# Minibinder substitutions against a Capnocytophaga cupin

The target is a cupin type-2 domain-containing protein from Capnocytophaga.

Target sequence: MRKYPLLLVLLPLGLQAQMKQIIEKEENVITDVMTASMLKDVTYKDDKPNVEVILETEFTKEVRITFKEGQIMKRHKAPRAIVVQVLEGKIDFEVGETIYQLNKGDFITLKATIVHELKALENSVVRLSLSKYETQEIEKSKK

Starting minibinder: MSASAKSYQEDIEEAKEKFKEKMKGAKNDDEYVERADELMEEMEKKGYDDDFLQDLFYLMIKLAP

Predicted structure:
Amino acid sequence: MRKYPLLLVLLPLGLQAQMKQIIEKEENVITDVMTASMLKDVTYKDDKPNVEVILETEFTKEVRITFKEGQIMKRHKAPRAIVVQVLEGKIDFEVGETIYQLNKGDFITLKATIVHELKALENSVVRLSLSKYETQEIEKSKK
Amino acid sequence: MSASAKSYQEDIEEAKEKFKEKMKGAKNDDEYVERADELMEEMEKKGYDDDFLQDLFYLMIKLAP
């Protein structure tokens, strides 16, 4: 009872178990294993892409970018390597003179400082992953 | 809130205002990118770490028109 608020004592057993599970899940977010969803509670803005940090750890920042059809994330550079993945919709991803059309499930990786632009061809949900570490040790394991 | 935490937030807010000011008068997307890159470089030269630069990048893409 001290570990759980008094309110949990007054709930039916099924609801008490649900509340306990929620509390334990929040405690587990801190250290070794964290989970999140890019597709829950999706929101859009009318005037520009909606940019939201969904999860941040000591080794990554996971950003959701949502686009209404026709919206553009104008040319920019990232300070570190990024992964950009289309989870829903369709994106024209421009790098220099090349346009990479990314459909649902597709992704692109860029080294730091590469100028790029995104244009949504339909309503889209995009994952932007910002690495916090050098990737050399991770690349060894990817062979 | 610790003094270190306040300093970080004050620096982020200052960078945010510098971003808005540097973007004034950008005539096209190329100039926009140049001015954003200049701000990132300025902060890096001042000794801000990668976490700050990533937060500034996040802020810049969030505030972009």
């Amino acid at each position: 009872m001290r570990k759980y608020p008094l309110l949990l004592v007054l709930l039916p057993l099924g609801l008490q178990a649900q509340m306990k599970q929620i509390i334990e899940k929040e405690e587990n977010v801190i250290t070794d294993v964290m989970t999140a969803s890019m597709l829950k509670d999706v929101t859009y803005k009318d005037d520009k892409p909606n940019v939201e940090v969904i999860l941040e750890t000591e080794f990554t920042k996971e950003v959701r970018i949502t686009f209404k059809e026709g919206q553009i994330m104008k040319r920019h550079k990232a300070p570190r390597a990024i992964v950009v993945q289309v989870l829903e919709g369709k994106i024209d991803f421009e790098v220099g003179e090349t346009i990479y059309q990314l459909n649902k499930g597709d992704f692109i990786t860029l080294k730091a400082t590469i100028v790029h632009e995104l244009k949504a061809l339909e309503n889209s949900v995009v994952r932007l992953s910002l690495s916090k570490y050098e990737t050399q040790e991770i690349e060894k394991s990817k062979k | 809130m610790s003094a270190s935490a306040k300093s970080y937030q004050e620096d982020i807010e200052e960078a945010k205002e510098k971003f808005k000011e540097k973007m004034k008068g950008a005539k096209n997307d190329d100039e926009y990118v140049e001015r954003a890159d200049e701000l990132m470089e300025e902060m890096e030269k001042k000794g801000y770490d990668d976490d700050f630069l990533q937060d500034l990048f996040y802020l810049m893409i969030k505030l972009a028109p």

All structures here are computed, and every statement about binding comes from a prediction for the interface rather than a measurement.

## D30K/D55L/I61W

With D30K/D55L/I61W, predicted binding is weaker than for the starting design, our initial reference. The binder's Asp30 and Asp55 form salt bridges with target Arg75 and Lys61, and its Ile61 rests against target Val51, Met73 and His76. The candidate gives up both acids, adds a bulky indole and has no reliable placement. Lost charge pairing or crowding could be responsible.

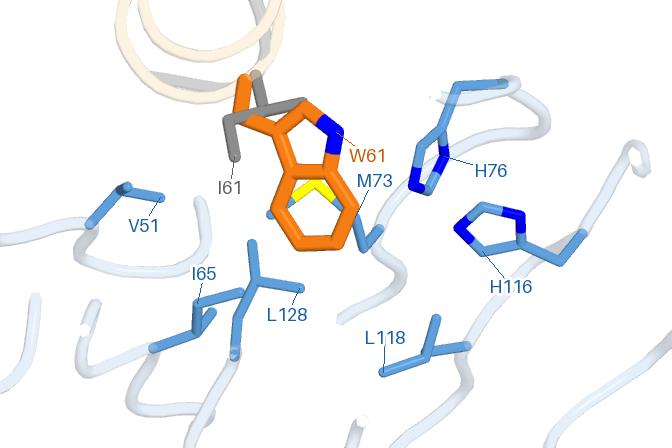
I61W near target Val51, Met73 and His76, with the old side chain gray, the new one orange and target residues blue. These views use one predicted model apiece and draw its polar contacts as dashes; the discussion ignores those that don't recur across predictions.

## Y32E

Y32E makes the modelled interaction weaker. Binder Tyr32 only grazes target Arg75, and an acid might seem a good neighbour for an arginine, yet the complex is no longer modelled with confidence. The contacts do not explain this.

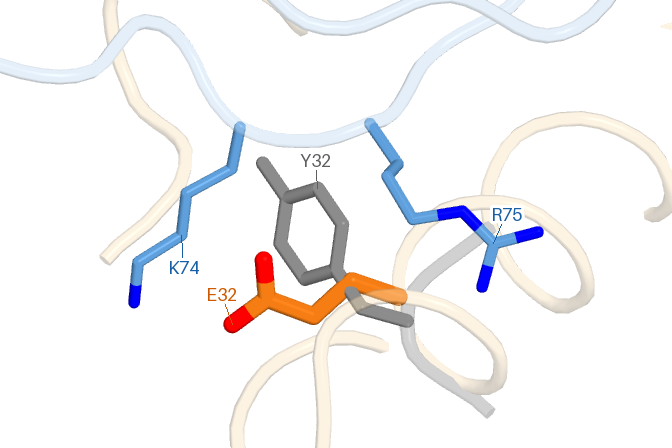
Y32E laid onto the earlier pose, beside target Lys74 and Arg75.

## F57N/Y58F/K62R

The F57N/Y58F/K62R candidate is a poorer predicted binder. In the reference, helix 3 sets Phe57 against the target's His76–Pro79 loop and Leu130, Tyr58 against target Val53 and Val63, and Lys62 against target Val51. No dependable pose survives. Exchanging a well-packed ring for a small amide is the most drastic change, though its effect is not isolated.

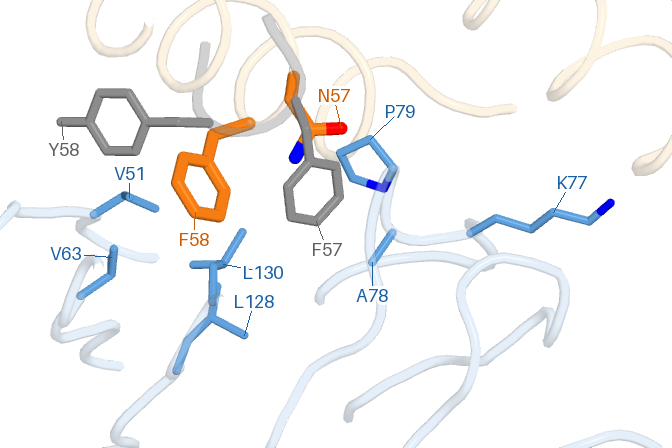
F57N and Y58F with target Val51, Val63, Pro79 and Leu130.

## D55L/F57G/K62Q

Predicted affinity falls with D55L/F57G/K62Q. Glycine removes the binder's Phe57 side chain entirely and tends to destabilize helices, while Leu55 cannot pair with target Lys61. The docking becomes too uncertain to tell what Gln62 does.

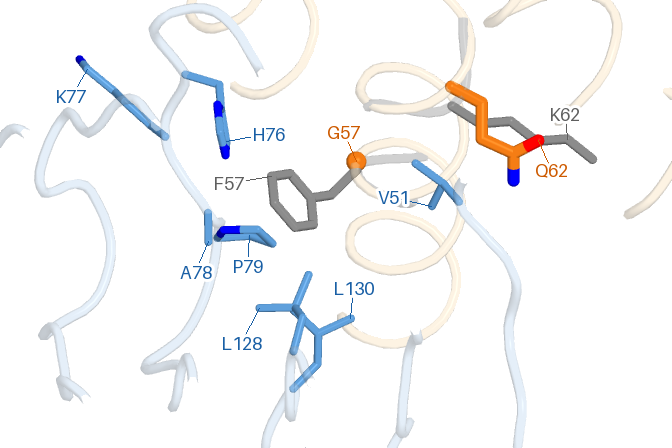
K62Q and F57G laid onto the earlier pose, near target Val51, His76, Pro79 and Leu130.

## F57S

F57S alone is predicted to diminish binding, and the binder finds no convincing placement. Serine is too short to span the surface between the target's His76–Pro79 loop and Leu130, which suggests that the ring serves as an anchor.

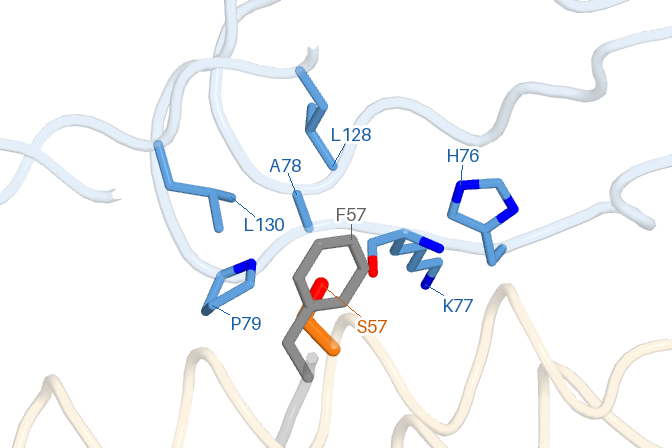
F57S laid onto the earlier pose, facing target His76, Pro79 and Leu130.

## V33L/D37N/F57L

The modelled interaction gets weaker with V33L/D37N/F57L, again without a trustworthy pose. The candidate enlarges binder Val33, which lies against target Arg75, and neutralizes Asp37, the partner of target Lys77. Leu57 stays hydrophobic but lacks a broad, flat face. That may matter, although either helix 2 substitution could also contribute.

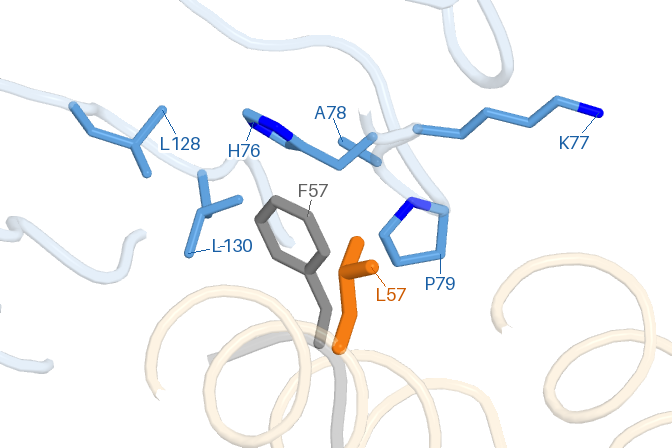
F57L laid onto the earlier pose, among target His76, Ala78, Pro79 and Leu130.

## A36E/D51N/F57Y

A36E/D51N/F57Y gives much stronger predicted binding and becomes the reference. Binder Tyr57 keeps most of the phenylalanine's packing and adds a hydrogen bond to target His116. Glu36 hydrogen-bonds to target His76, where alanine had no stable contact. Asn51, replacing an aspartate that only brushed target Lys132, lies against target Lys132 and Tyr133 and hydrogen-bonds to Arg80 and the Tyr133 backbone.

These additions plausibly outweigh losses elsewhere, including the salt bridge from binder Asp50 to target Arg80. All three substitutions add polar contacts, so none can take sole credit.

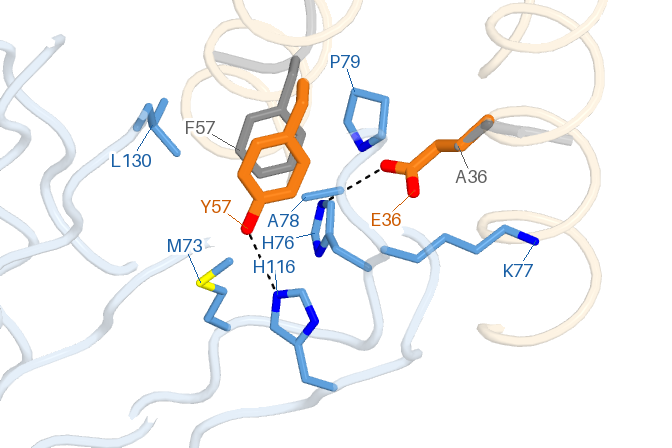
F57Y and A36E with target His76, Pro79, His116 and Leu130.

## D29A/Y57S/K62S

Predicted affinity falls sharply with D29A/Y57S/K62S, and the pose becomes unreliable. Ala29 removes a possible repulsion from target Glu117, but Ser57 sacrifices the ring and Ser62 shortens a side chain lying along target Val51. As F57S also suggested, a hydroxyl at binder position 57 seems of little use without a ring to carry it.

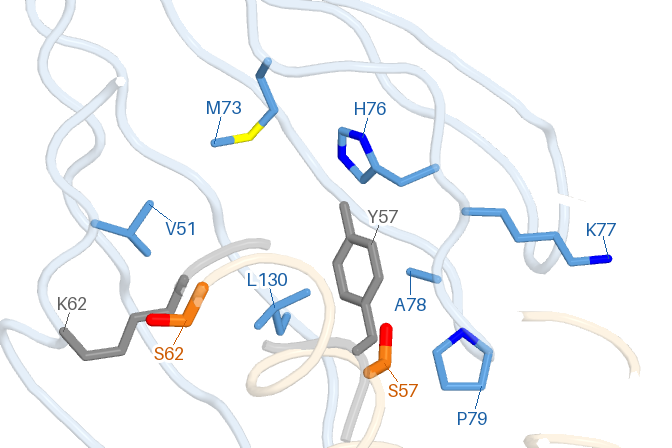
Y57S and K62S near target Val51, His76, Pro79 and Leu130.

## Y32R

Y32R is predicted to boost binding and is carried forward. Binder Tyr32 has no lasting contact in the reference, whereas arginine hydrogen-bonds to target His76 and the backbone of Arg75. Binder Asp29 also settles against target Lys74. A cation beside this basic loop looks unpromising, but arginine's reach and hydrogen-bond donors probably count for more than its charge. Glutamate, tried here earlier, offers neither.

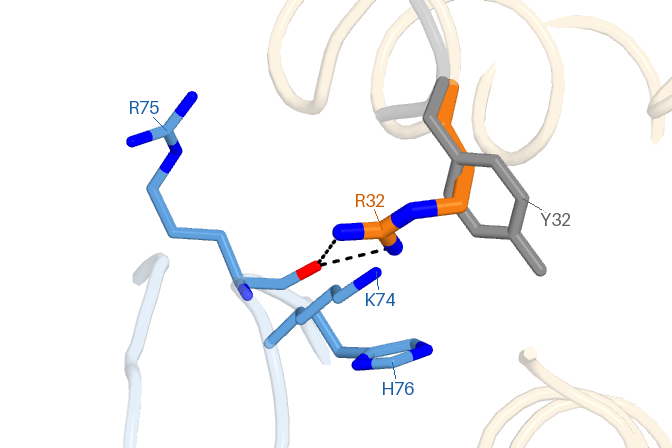
Y32R beside target Lys74, Arg75 and His76, with the old binder laid onto the new pose.

## K45E

K45E leaves predicted binding essentially unchanged, so the reference stays. Neither lysine nor glutamate at this position on the binder's helix 2 engages the target consistently, which fits the indifference to charge reversal.

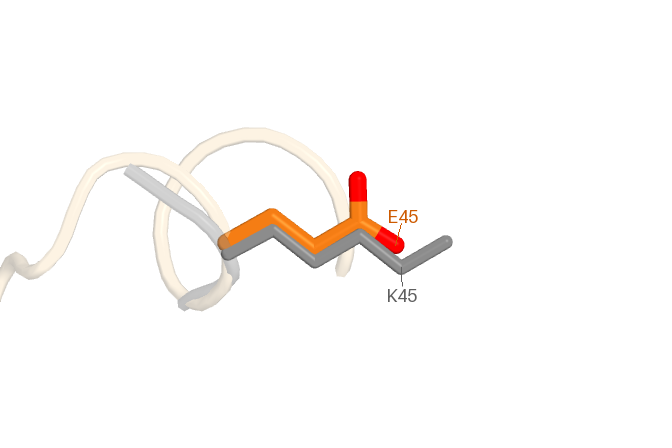
K45E, with no target residue close enough to be drawn.

## K6E/I61Q/L63P

K6E/I61Q/L63P is a far poorer predicted binder, with no credible pose. Binder Lys6 is outside the interface, but Gln61 puts a polar group where isoleucine met target Val51, Met73 and His76. Leu63 only skims target Lys48, yet proline there could distort the end of helix 3. Either is a plausible cause.

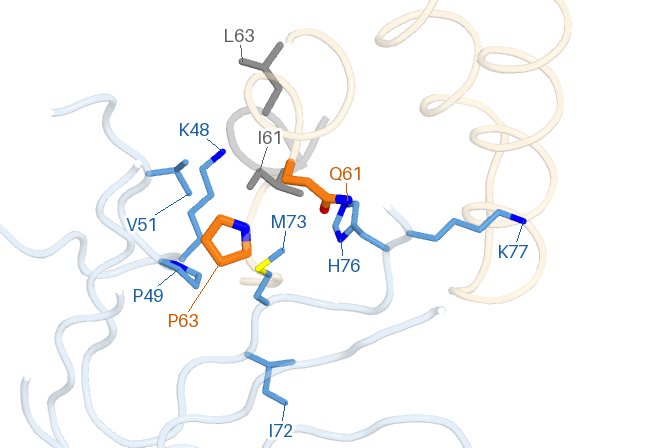
I61Q and L63P laid onto the earlier pose, near target Lys48, Val51, Met73 and His76.

## E36M

With E36M the modelled interaction gets much weaker. Binder Glu36 makes only marginal contact with target His76 in this reference, methionine makes no persistent contact, and the binder docks differently. So small a contact hardly explains the loss. The carboxylate may help by complementing the basic loop or positioning binder Arg32, but that is an inference.

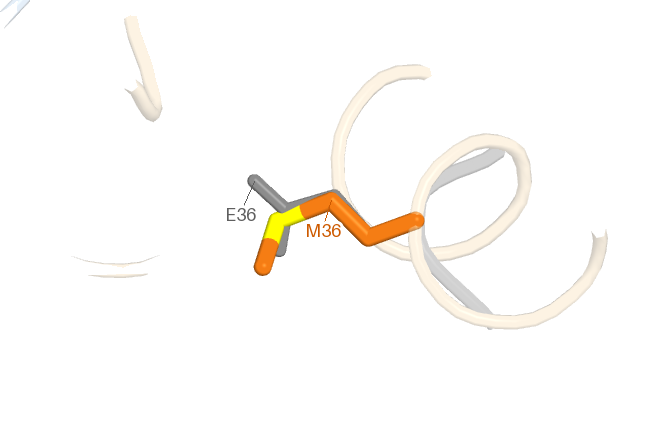
E36M with the old binder laid onto the new pose and no target residue close enough to be drawn.

## R32F/N51D/L53W

Predicted binding is weaker for R32F/N51D/L53W. Binder Phe32 loses arginine's hydrogen bonds and hardly reaches target Arg75. Asp51 gains a salt bridge to target Lys132 but gives up hydrogen bonds to Arg80 and the Tyr133 backbone. Trp53 extends leucine's contact with target Pro79 to Arg80, and binder Asp50 pairs with Arg80 again. The new packing and charge pairs apparently do not make up for the lost hydrogen bonds.

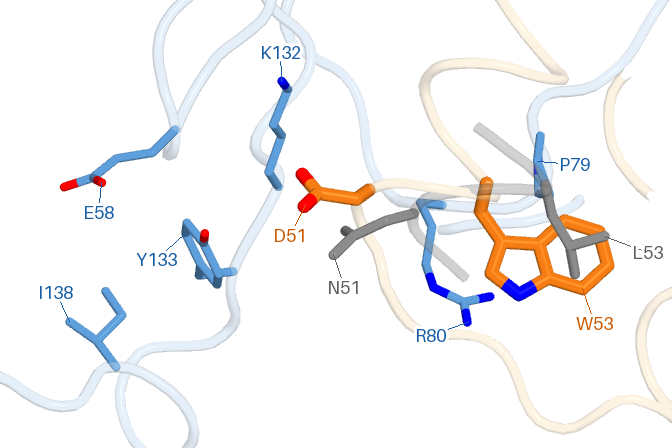
N51D and L53W with target Pro79, Arg80, Lys132 and Tyr133.

## A64E

Predicted affinity holds about level with A64E, which is not kept. This residue in the binder's tail hydrogen-bonds to target Lys48 through its backbone, and glutamate does so just as alanine does. Binder Arg32 also gains contact with target Lys74, to no evident benefit.

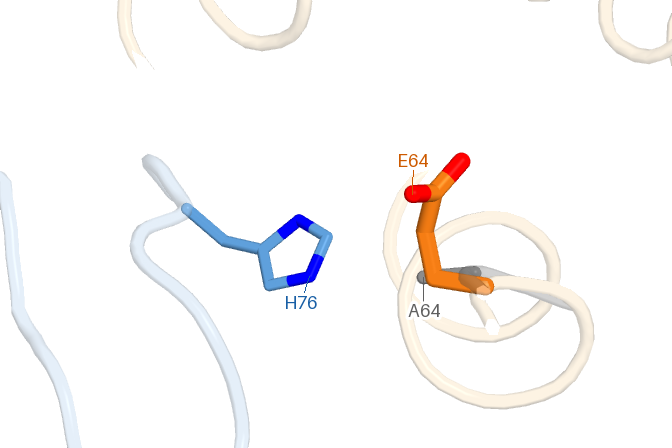
A64E with target His76.

## K6Y/R32H/D55K

K6Y/R32H/D55K is predicted to diminish binding greatly. Binder position 6 stays clear of the target, and the shorter His32 loses arginine's hydrogen bonds. Lys55 removes a like-charge pairing with target Glu56, but also replaces the salt bridge to target Lys61 with a glancing contact between cations. Binder Asn51 loses its hold on target Lys132 and Tyr133 as well. The cost is probably shared between helices 2 and 3.

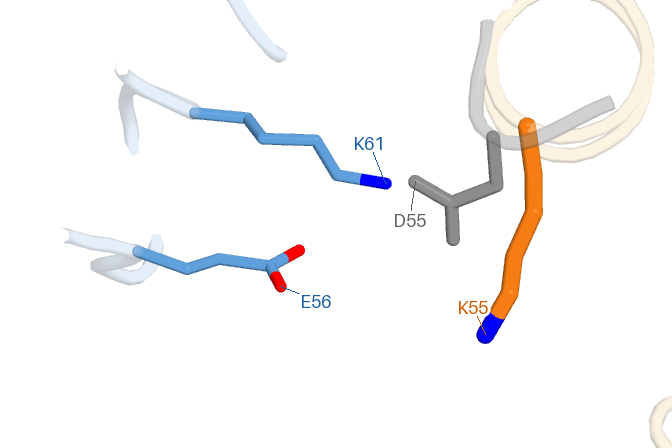
D55K beside target Glu56 and Lys61.

## L39F/K45E/L53F

L39F/K45E/L53F is a better predicted binder and becomes the reference. Binder Phe53 covers both Pro79 and Arg80 of the target, where leucine reached only the proline. Binder Glu44 and Asp50 gain salt bridges to Arg80, although Asn51 loses its hydrogen bond there. Binder Asp29 leaves target Glu117 and pairs with Lys74.

Binder Phe39 and Glu45 make no stable target contact, and K45E alone was neutral. Phe53 is thus a tempting explanation, but Trp53 made similar contacts in a poorer candidate, and Phe39 could act through the binder's own packing.

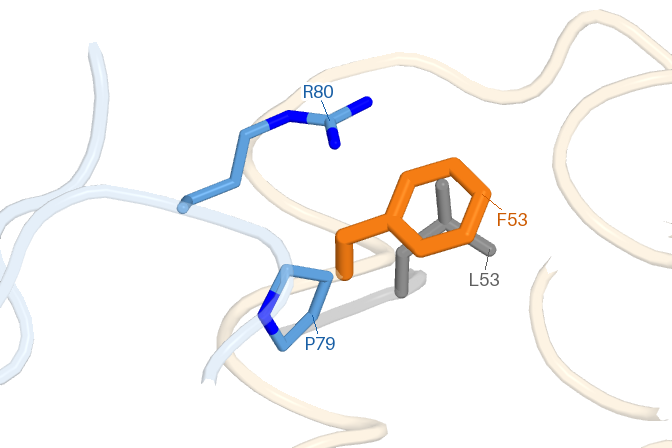
L53F with target Pro79 and Arg80.

## What the target wants from a binder

The best design overall carries Y32R/A36E/L39F/K45E/D51N/L53F/F57Y. Its interface is confidently modelled, and its predicted binding is much stronger than at the start.

Final minibinder: MSASAKSYQEDIEEAKEKFKEKMKGAKNDDERVEREDEFMEEMEEKGYDDNFFQDLYYLMIKLAP

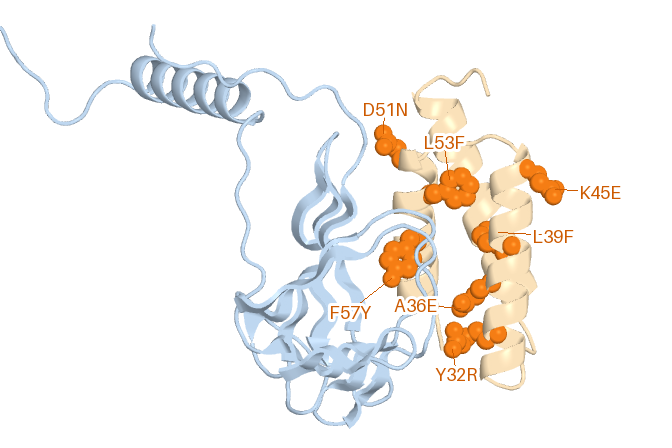
The final complex, with the target pale blue, the binder pale orange and side chains that differ from the start as orange spheres.

The predictions favor an aromatic anchor at binder position 57. In the final model, tyrosine nestles against target Ala78, Pro79, Ile82, Leu128 and Leu130 and hydrogen-bonds to His76 and His116. Binder Tyr58 and Ile61 cover the target's neighbouring valine patch around Val51, while Phe53 lies over target Pro79 and Arg80.

Around this core they favor acids facing the target's basic residues: binder Asp29 to Lys74, Asp30 to Arg75, Asp37 to Lys77, Glu44 and Asp50 to Arg80, and Asp55 to Lys61 and Lys132. Hydrogen bonds to the target's backbone come from binder Arg32, Asn51 and Gln54. Single substitutions support arginine at binder position 32 and glutamate at 36, whereas positions 45 and 64 tolerate glutamate with little predicted effect.

The models argue most directly against serine at binder position 57, glutamate at 32 and methionine at 36. Evidence from combined substitutions also cautions against other non-aromatic residues at 57, removing interface acids, replacing Ile61 with a bulky or polar residue, and putting proline in helix 3.